Side-chain preferences of a minibinder against a Sel1 repeat protein

The target is a Sel1 repeat family protein from Pseudomonadota.

Target sequence: MVDQLNEKKAFLTWEKSVVSLKTDARQGSARAQRLLAMRYLRGRGVPKDETIAFYWMQLAAQQNFALAHRSLGELYENGSGIALDMTLAGHWYRLAAEQGDPIAKKHLQRLAQPNT

Starting minibinder: MRRLSRRILRIAIDILKDAGKLPESVEVDEDGRAQVLRILETDPEMQPLYDFVETLQALEAAAGSSPDD

Predicted complex (target, then binder):
Amino acid sequence: MVDQLNEKKAFLTWEKSVVSLKTDARQGSARAQRLLAMRYLRGRGVPKDETIAFYWMQLAAQQNFALAHRSLGELYENGSGIALDMTLAGHWYRLAAEQGDPIAKKHLQRLAQPNT
Amino acid sequence: MRRLSRRILRIAIDILKDAGKLPESVEVDEDGRAQVLRILETDPEMQPLYDFVETLQALEAAAGSSPDD
Repeated sequence: MVDQLNEKKAFLTWEKSVVSLKTDARQGSARAQRLLAMRYLRGRGVPKDETIAFYWMQLAAQQNFALAHRSLGELYENGSGIALDMTLAGHWYRLAAEQGDPIAKKHLQRLAQPNT
Repeated sequence: MRRLSRRILRIAIDILKDAGKLPESVEVDEDGRAQVLRILETDPEMQPLYDFVETLQALEAAAGSSPDD
């Protein structure tokens, strides 16, 4: 019973936070656009949909937001919501790395290594 | 813009609802299709969605040649 009540509270929190994210995303907040995309990747407060996630992530990335650059690179690398494209993944990781994102630098190093 | 597949229409409807451009009551049917097309063709704020839909249509056109490779 307590576990079901906690799950209902978490679900309501997800739905309410998604409403706020949508409001901020439509007003142009790159941070909110990236967070909304993450909700679609996980299906939290919205049905899971990687294609819708890619749309919002792309908008965030066009605003020179380093976290969104790295996240967009990850979507291209995994083929999530868009066709897999390792060249574009590397491009977006480089943009994030140029803004000091250390995780994007590690991704670039990994992509440069020969792999069997 | 080509006639949207049902999948792309649903995606466009959901994004337009997120963007505050469609009421939540809009469904994936011919009325919803007409509303989506009207917005995509007339609302400059939704140019990024127009471009994304064009990309999705291109990917659908290529899809039959990709999955087996």

All structures and outcomes described here come from computation, and none has been measured.

The first step takes the starting design as the template and changes Asp18 to Ser in binder helix 1. The aspartate lies against the target's Lys22, Tyr40 and Trp56, forming a salt bridge to the lysine and hydrogen bonds to the aromatic residues. Computed binding goes down sharply. Serine keeps the hydrogen bond to Tyr40 and a backbone hydrogen bond to target Arg26, but loses the salt bridge, the packing and the bond to Trp56. It is probably too small to fill this site.

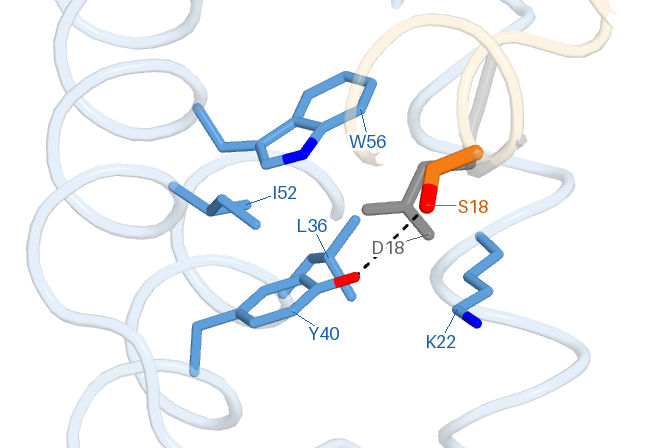
Asp18 to Ser, with the old side chain in gray, the new one in orange, and target residues including Lys22, Tyr40 and Trp56 in blue. The close-ups each come from a single predicted structure, whose polar contacts are dashed; the text counts only contacts that most of the models share.

In helix 3, the mutation Leu56 to Tyr replaces a side chain that rests on target Thr51. This variant is expected to be a much weaker binder than the template. Tyrosine still meets Thr51 and adds a hydrogen bond to the backbone of target Gly81, so the contacts do not explain the loss. A rigid ring may simply fit less comfortably than leucine.

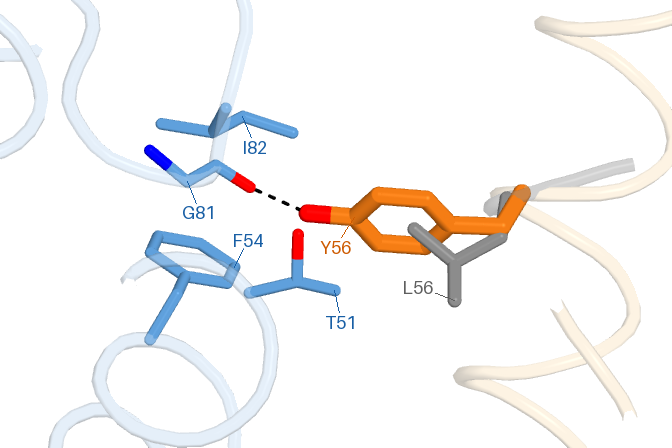
Leu56 to Tyr beside target Thr51, Phe54, Gly81 and Ile82.

The next step changes Arg10 to Leu in helix 1, where the arginine forms a salt bridge with target Asp49. Computed binding falls a long way, and the binder can no longer be placed reliably on the target. Leucine cannot pair with a carboxylate, which suggests that a positive charge is useful here.

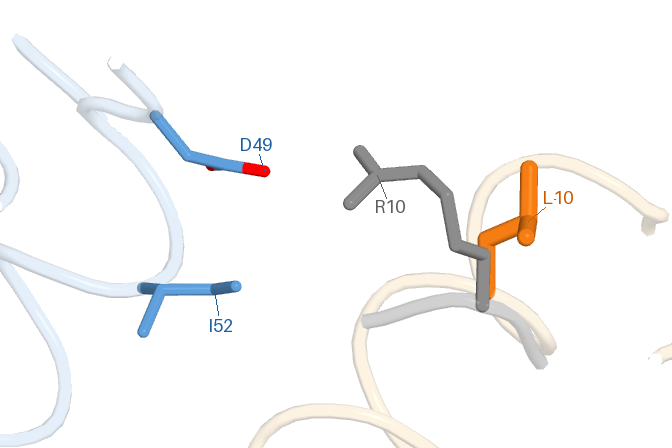
Arg10 to Leu near target Asp49 and Ile52.

One residue further along, Ile11 to Met alters another of the binder's contacts with target Thr51. A far weaker binder is expected. Methionine still touches Thr51, but the binder shifts, and its Arg7, Arg10 and Asp18 lose their polar links to target Thr51, Asp49 and Arg26, respectively. The compact, branched isoleucine seems to seat the helix in a way that the longer, flexible chain does not.

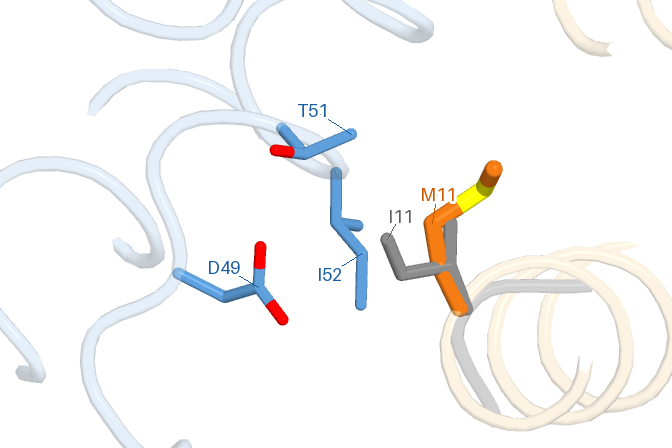
Ile11 to Met with target Asp49, Thr51 and Ile52.

Three mutations then come together: Asp18 to Asn, Ala19 to Leu and Leu49 to Arg. In the template, Asp18 occupies the site formed by target Lys22, Tyr40 and Trp56, Ala19 grazes target Arg26 and Trp56, and Leu49 in helix 3 leans on target Tyr55. Computed binding goes down steeply, and no dependable arrangement of the complex emerges. Removing a salt bridge, crowding position 19 and putting a charge at a hydrophobic contact could each contribute.

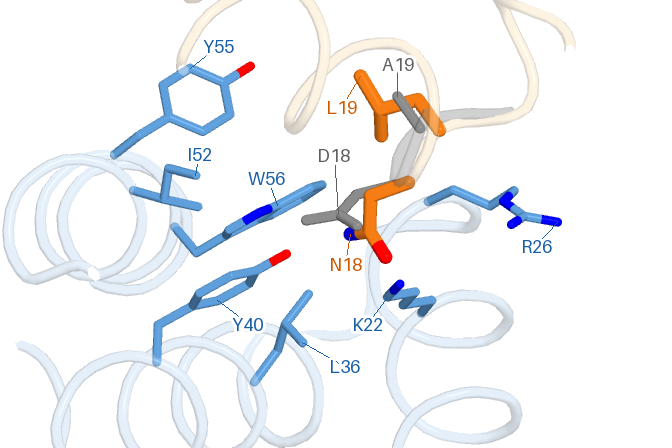
Asp18 to Asn and Ala19 to Leu, overlaid on the template's pose near target Lys22, Arg26, Tyr40 and Trp56.

Another step pairs Asp18 to Ile with Gly20 to Asp. The first removes the carboxylate that bonds to target Lys22, Tyr40 and Trp56, and the second alters a loop residue that only brushes target Arg26. Computed binding goes up, and this variant becomes the template. Ile18 fits against the same three residues and keeps the backbone hydrogen bond to Arg26, while Asp20 now lies against that arginine. Nonpolar contact with the rings and the lysine's carbon chain can apparently replace the polar bonds, and an acid may suit the nearby arginine, although this step cannot separate the two effects.

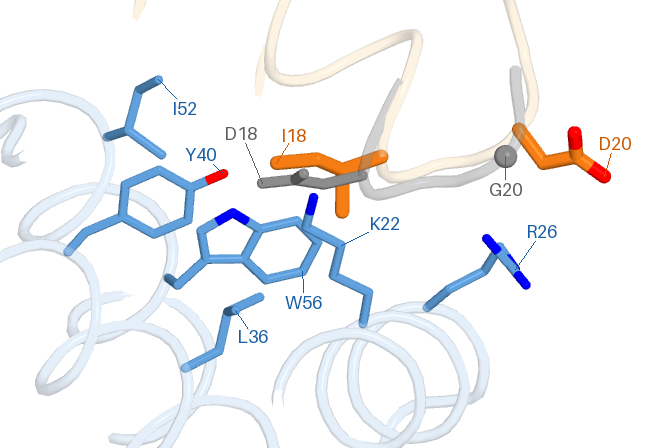
Asp18 to Ile and Gly20 to Asp among target Lys22, Arg26, Tyr40 and Trp56.

With Asp20 retained, Ile18 to Asp exchanges the nonpolar contact with target Lys22, Tyr40 and Trp56 for the original residue. The result is expected to be a much weaker binder than the new template. The salt bridge and side-chain hydrogen bonds return, but the backbone bond to target Arg26 is lost. Isoleucine is therefore favored in this background, perhaps because a partly buried carboxylate is costly with the binder's Asp14 and Asp20 close by.

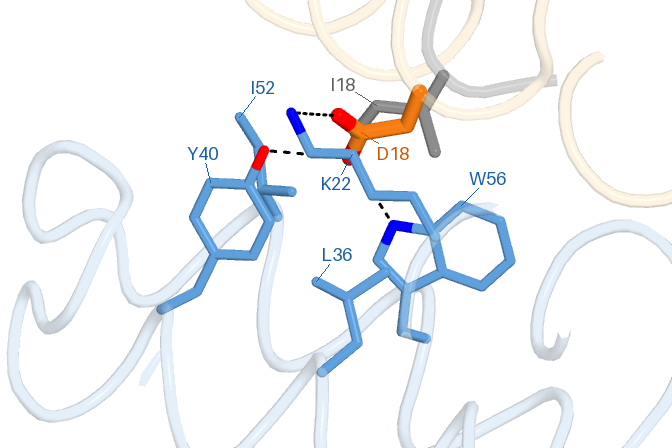
Ile18 to Asp facing target Lys22, Tyr40 and Trp56.

Nearer the start of helix 1, Arg7 to Leu replaces a residue that hydrogen-bonds to target Thr51. Computed binding drops heavily, leaving the binder's position uncertain. Leucine's side chain cannot make that bond, but the loss of positive charge or an exposed hydrophobic group might matter as much.

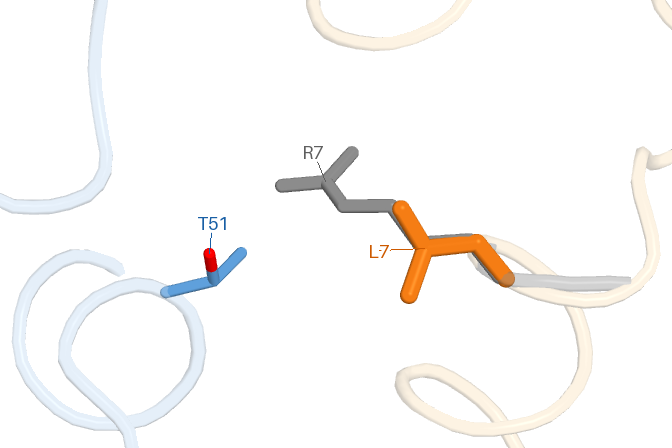
Arg7 to Leu, superimposed on the template's pose beside target Thr51.

The following step combines Ile11 to Tyr, Ile15 to Thr and Phe52 to Leu. The binder's Ile11 contacts target Thr51, its Ile15 contacts target Ile52 and Tyr55, and its Phe52, in helix 3, spans target Thr51, Phe54 and Tyr55. This design is expected to be a far weaker binder, and its docking is unresolved. Enlarging one side chain while shrinking two others plausibly spoils a closely fitted hydrophobic surface, though no single mutation can be blamed.

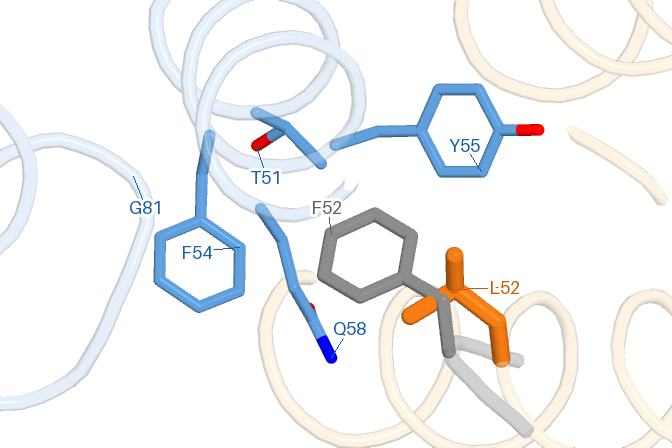
Phe52 to Leu with target Thr51, Phe54 and Tyr55.

Further along helix 3, Leu59 to Gln changes a residue that sits against Ile82 and Ala83 in a target loop. The variant is expected to be a stronger binder and is carried forward as the template. Glutamine preserves both contacts and adds a hydrogen bond to the backbone of Ala83. Loops often leave backbone groups available to an amide, which probably explains the gain. The binder's Arg7 meanwhile loses its hydrogen bond to target Thr51, so that bond appears dispensable.

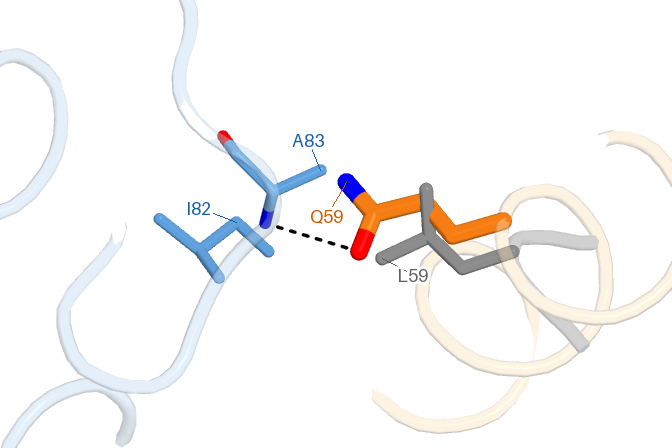
Leu59 to Gln next to target Ile82 and Ala83.

Tyr50 to Arg, also in helix 3, concerns a residue with no persistent contact with the target. Computed binding is essentially unchanged, and the template keeps its tyrosine. Arginine finds no lasting partner either, as would be expected of a position outside the interface.

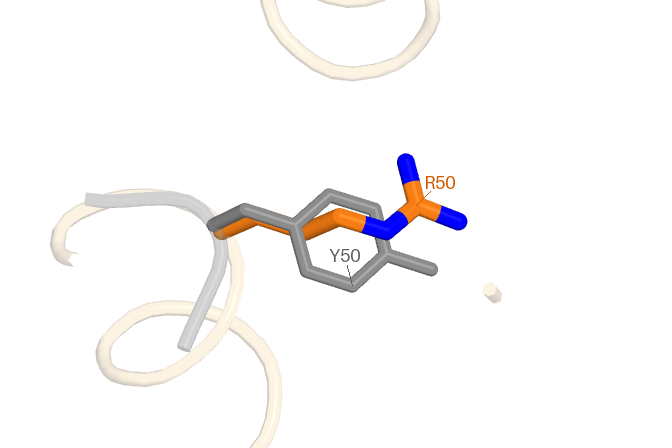
Tyr50 to Arg, with no target residue near enough to be drawn.

Arg10 to Pro, Leu49 to Lys and Phe52 to Tyr are introduced together. Arg10 pairs with target Asp49, Leu49 touches target Tyr55, and Phe52 lies across target Thr51, Phe54 and Tyr55. Computed binding goes down greatly, with no trustworthy model of the complex. Proline may distort helix 1, and the other two mutations bring polar groups to a largely nonpolar patch, but their separate costs are unknown.

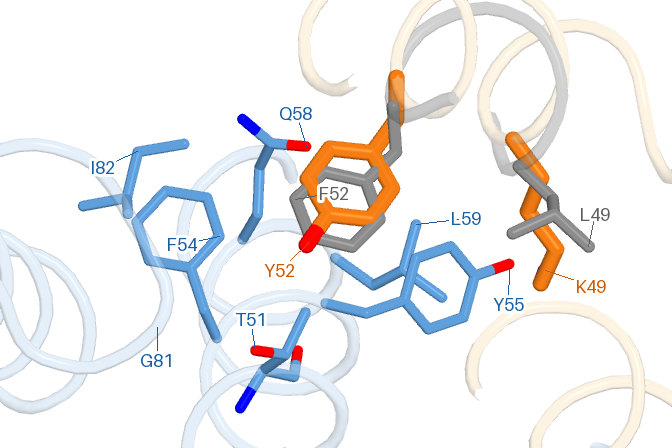
Phe52 to Tyr and Leu49 to Lys, overlaid on the template's pose near target Thr51, Phe54, Tyr55 and Leu59.

Leu56 to Phe returns to the helix 3 leucine that rests on target Thr51. The expected result is a much weaker binder, for which no reliable placement is found. Since tyrosine also does poorly here, the likely difficulty is the aromatic ring that the two residues share.

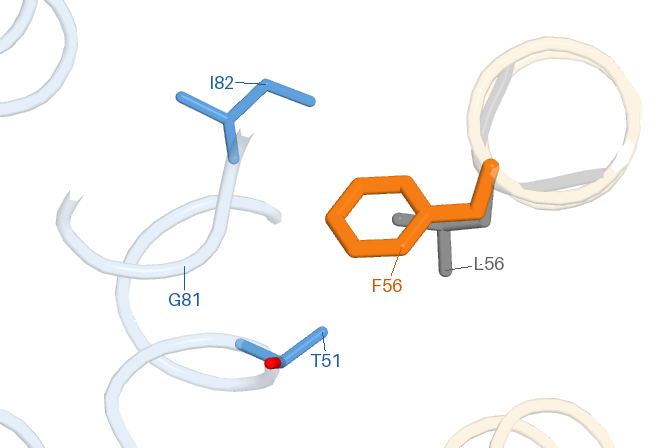
Leu56 to Phe, laid onto the template's pose beside target Thr51, Gly81 and Ile82.

The next combination is Asp14 to Gln, Ile18 to Asp and Glu54 to Lys. Asp14 in helix 1 touches target Ile52 and lies near the like charge of target Asp49. Ile18 fills the site at target Lys22, Tyr40 and Trp56, while Glu54 in helix 3 has no regular partner on the target. Computed binding goes up, and all three mutations enter the template. Gln14 keeps the Ile52 contact without the charge repulsion, Asp18 regains its salt bridge and side-chain hydrogen bonds, and Lys54 makes no stable contact. Ile18 to Asp alone is strongly unfavorable in the earlier template, so its value evidently depends on context. Making the binder less negative at positions 14 and 54 may ease the cost of an acid at 18, although neither change is tested alone.

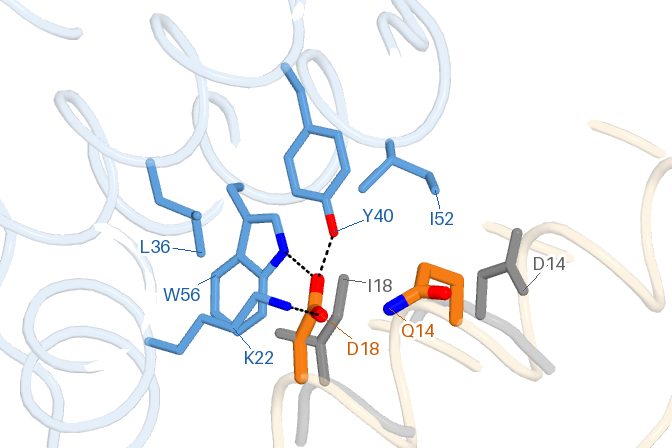
Ile18 to Asp and Asp14 to Gln with target Lys22, Tyr40, Ile52 and Trp56.

Ile15 to Arg, Ala19 to Thr and Asp20 to Lys follow. Ile15 sits on target Ile52 and Tyr55, Ala19 lightly touches target Arg26 and Trp56, and Asp20 rests against Arg26. The variant is expected to be a far weaker binder. It docks differently, with Arg15 forming a salt bridge to target Asp49, hydrogen-bonding to target Thr51 and lying against Thr51 and Tyr55, while Thr19 and Lys20 hold no lasting contacts. The new polar bonds apparently fail to compensate for the original fit, and Arg26 may repel the lysine.

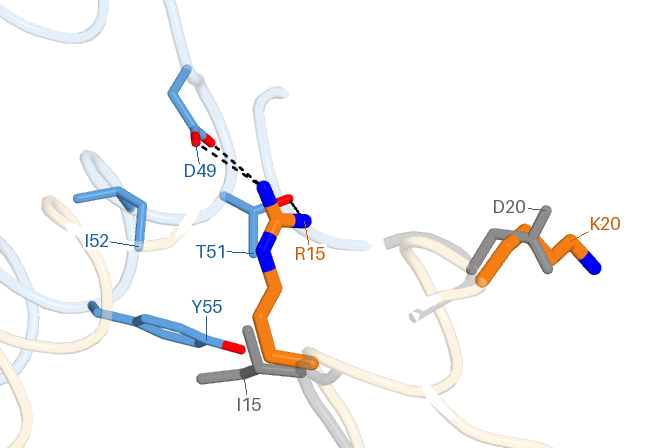
Ile15 to Arg and Asp20 to Lys, with the template laid onto the variant's pose near target Asp49, Thr51, Ile52 and Tyr55.

A further step joins Gln14 to Leu with Phe52 to Ile. The glutamine contacts target Ile52, and the phenylalanine covers target Thr51, Phe54 and Tyr55. There is a large fall in computed binding. Leu14 only skims target Asp49 and Ile52, and the new isoleucine keeps Phe54 and Tyr55 but misses Thr51. The binder's Leu56 and Gln59 lose their respective contacts with target Thr51 and Ile82, while its Met46 gains one with Tyr55. Helix 3 may settle differently without the ring, though the change at position 14 could also contribute.

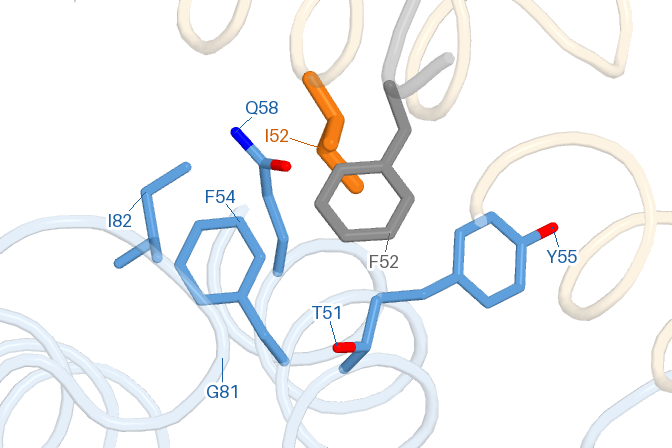
Phe52 to Ile among target Thr51, Phe54, Tyr55 and Ile82.

Asp18 to Glu, Ala19 to Leu and Leu56 to Tyr alter, respectively, the bonds to target Lys22, Tyr40 and Trp56, a faint contact with target Arg26 and Trp56, and the packing against target Thr51. A much weaker binder is expected. Glu18 keeps the salt bridge and the bond to Tyr40 but no longer nestles against the rings, and Leu19 takes up contact with Trp56. Tyr56 scarcely reaches Thr51, and binder Ile15 parts from target Ile52. Although binder Asp20 gains a salt bridge to Arg26, the three larger side chains probably prevent a close fit.

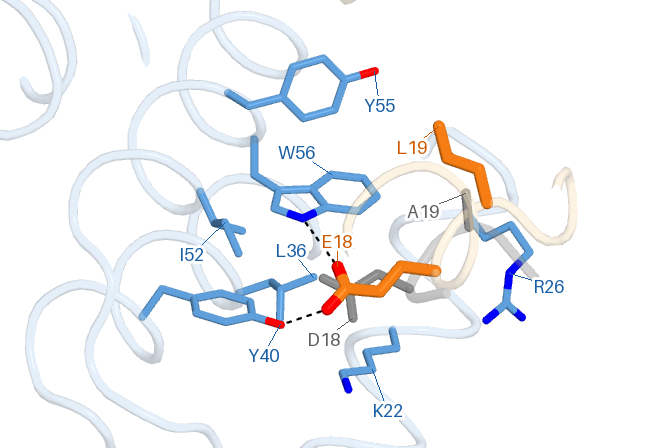
Asp18 to Glu and Ala19 to Leu beside target Lys22, Arg26, Tyr40 and Trp56.

Ile15 to Phe is then paired with Asp18 to Ala, changing the helix 1 residues that meet target Ile52 and Tyr55 and target Lys22, Tyr40 and Trp56. Computed binding goes down by a wide margin, and the prediction settles on no clear binding mode. Alanine, like serine, may leave the site at position 18 underfilled, while phenylalanine may be too bulky at 15.

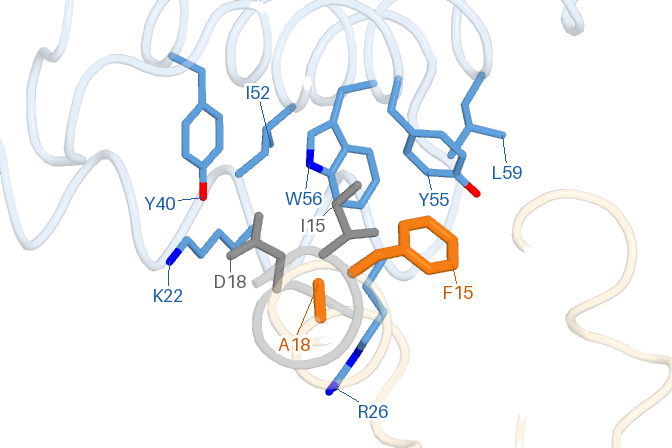
Asp18 to Ala and Ile15 to Phe with target Lys22, Tyr40, Ile52, Tyr55 and Trp56.

The best design of the series differs from the start by Asp14 to Gln, Gly20 to Asp, Glu54 to Lys and Leu59 to Gln. It is expected to be a far stronger binder than the starting design, and its interface is predicted with confidence.

Final minibinder: MRRLSRRILRIAIQILKDADKLPESVEVDEDGRAQVLRILETDPEMQPLYDFVKTLQAQEAAAGSSPDD

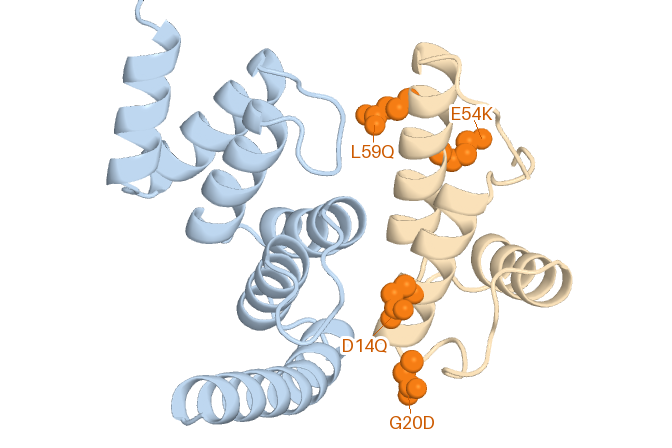
The whole final complex, with the target in pale blue, the binder in pale orange and the side chains that differ from the start as orange spheres.

Against this target, the predictions favor a closely fitted hydrophobic surface, in which the binder's Ile11, Ile15, Leu49, Phe52 and Leu56 cover target Thr51, Ile52, Phe54 and Tyr55, with binder Pro48 against target Leu59. Position 18 should fill the site at target Lys22, Tyr40 and Trp56, either with isoleucine or, in a less acidic binder, with aspartate. At the edges, glutamine at 59 is favored and reaches the backbone of target Ala83. A neutral glutamine at 14 near target Asp49 and an aspartate at 20 beside target Arg26 also belong to the favored designs, though both are supported only in combinations. Arginine is preferred to leucine at binder positions 7 and 10, even though neither arginine holds a steady contact in the final model, whereas position 50 accepts either tyrosine or arginine.

The predictions argue against methionine at binder position 11, serine at 18 and aromatic rings at 56. On the less direct evidence of combined mutations, they also discourage charged residues at 15 and 49, enlargement of Ala19 and replacement of Phe52.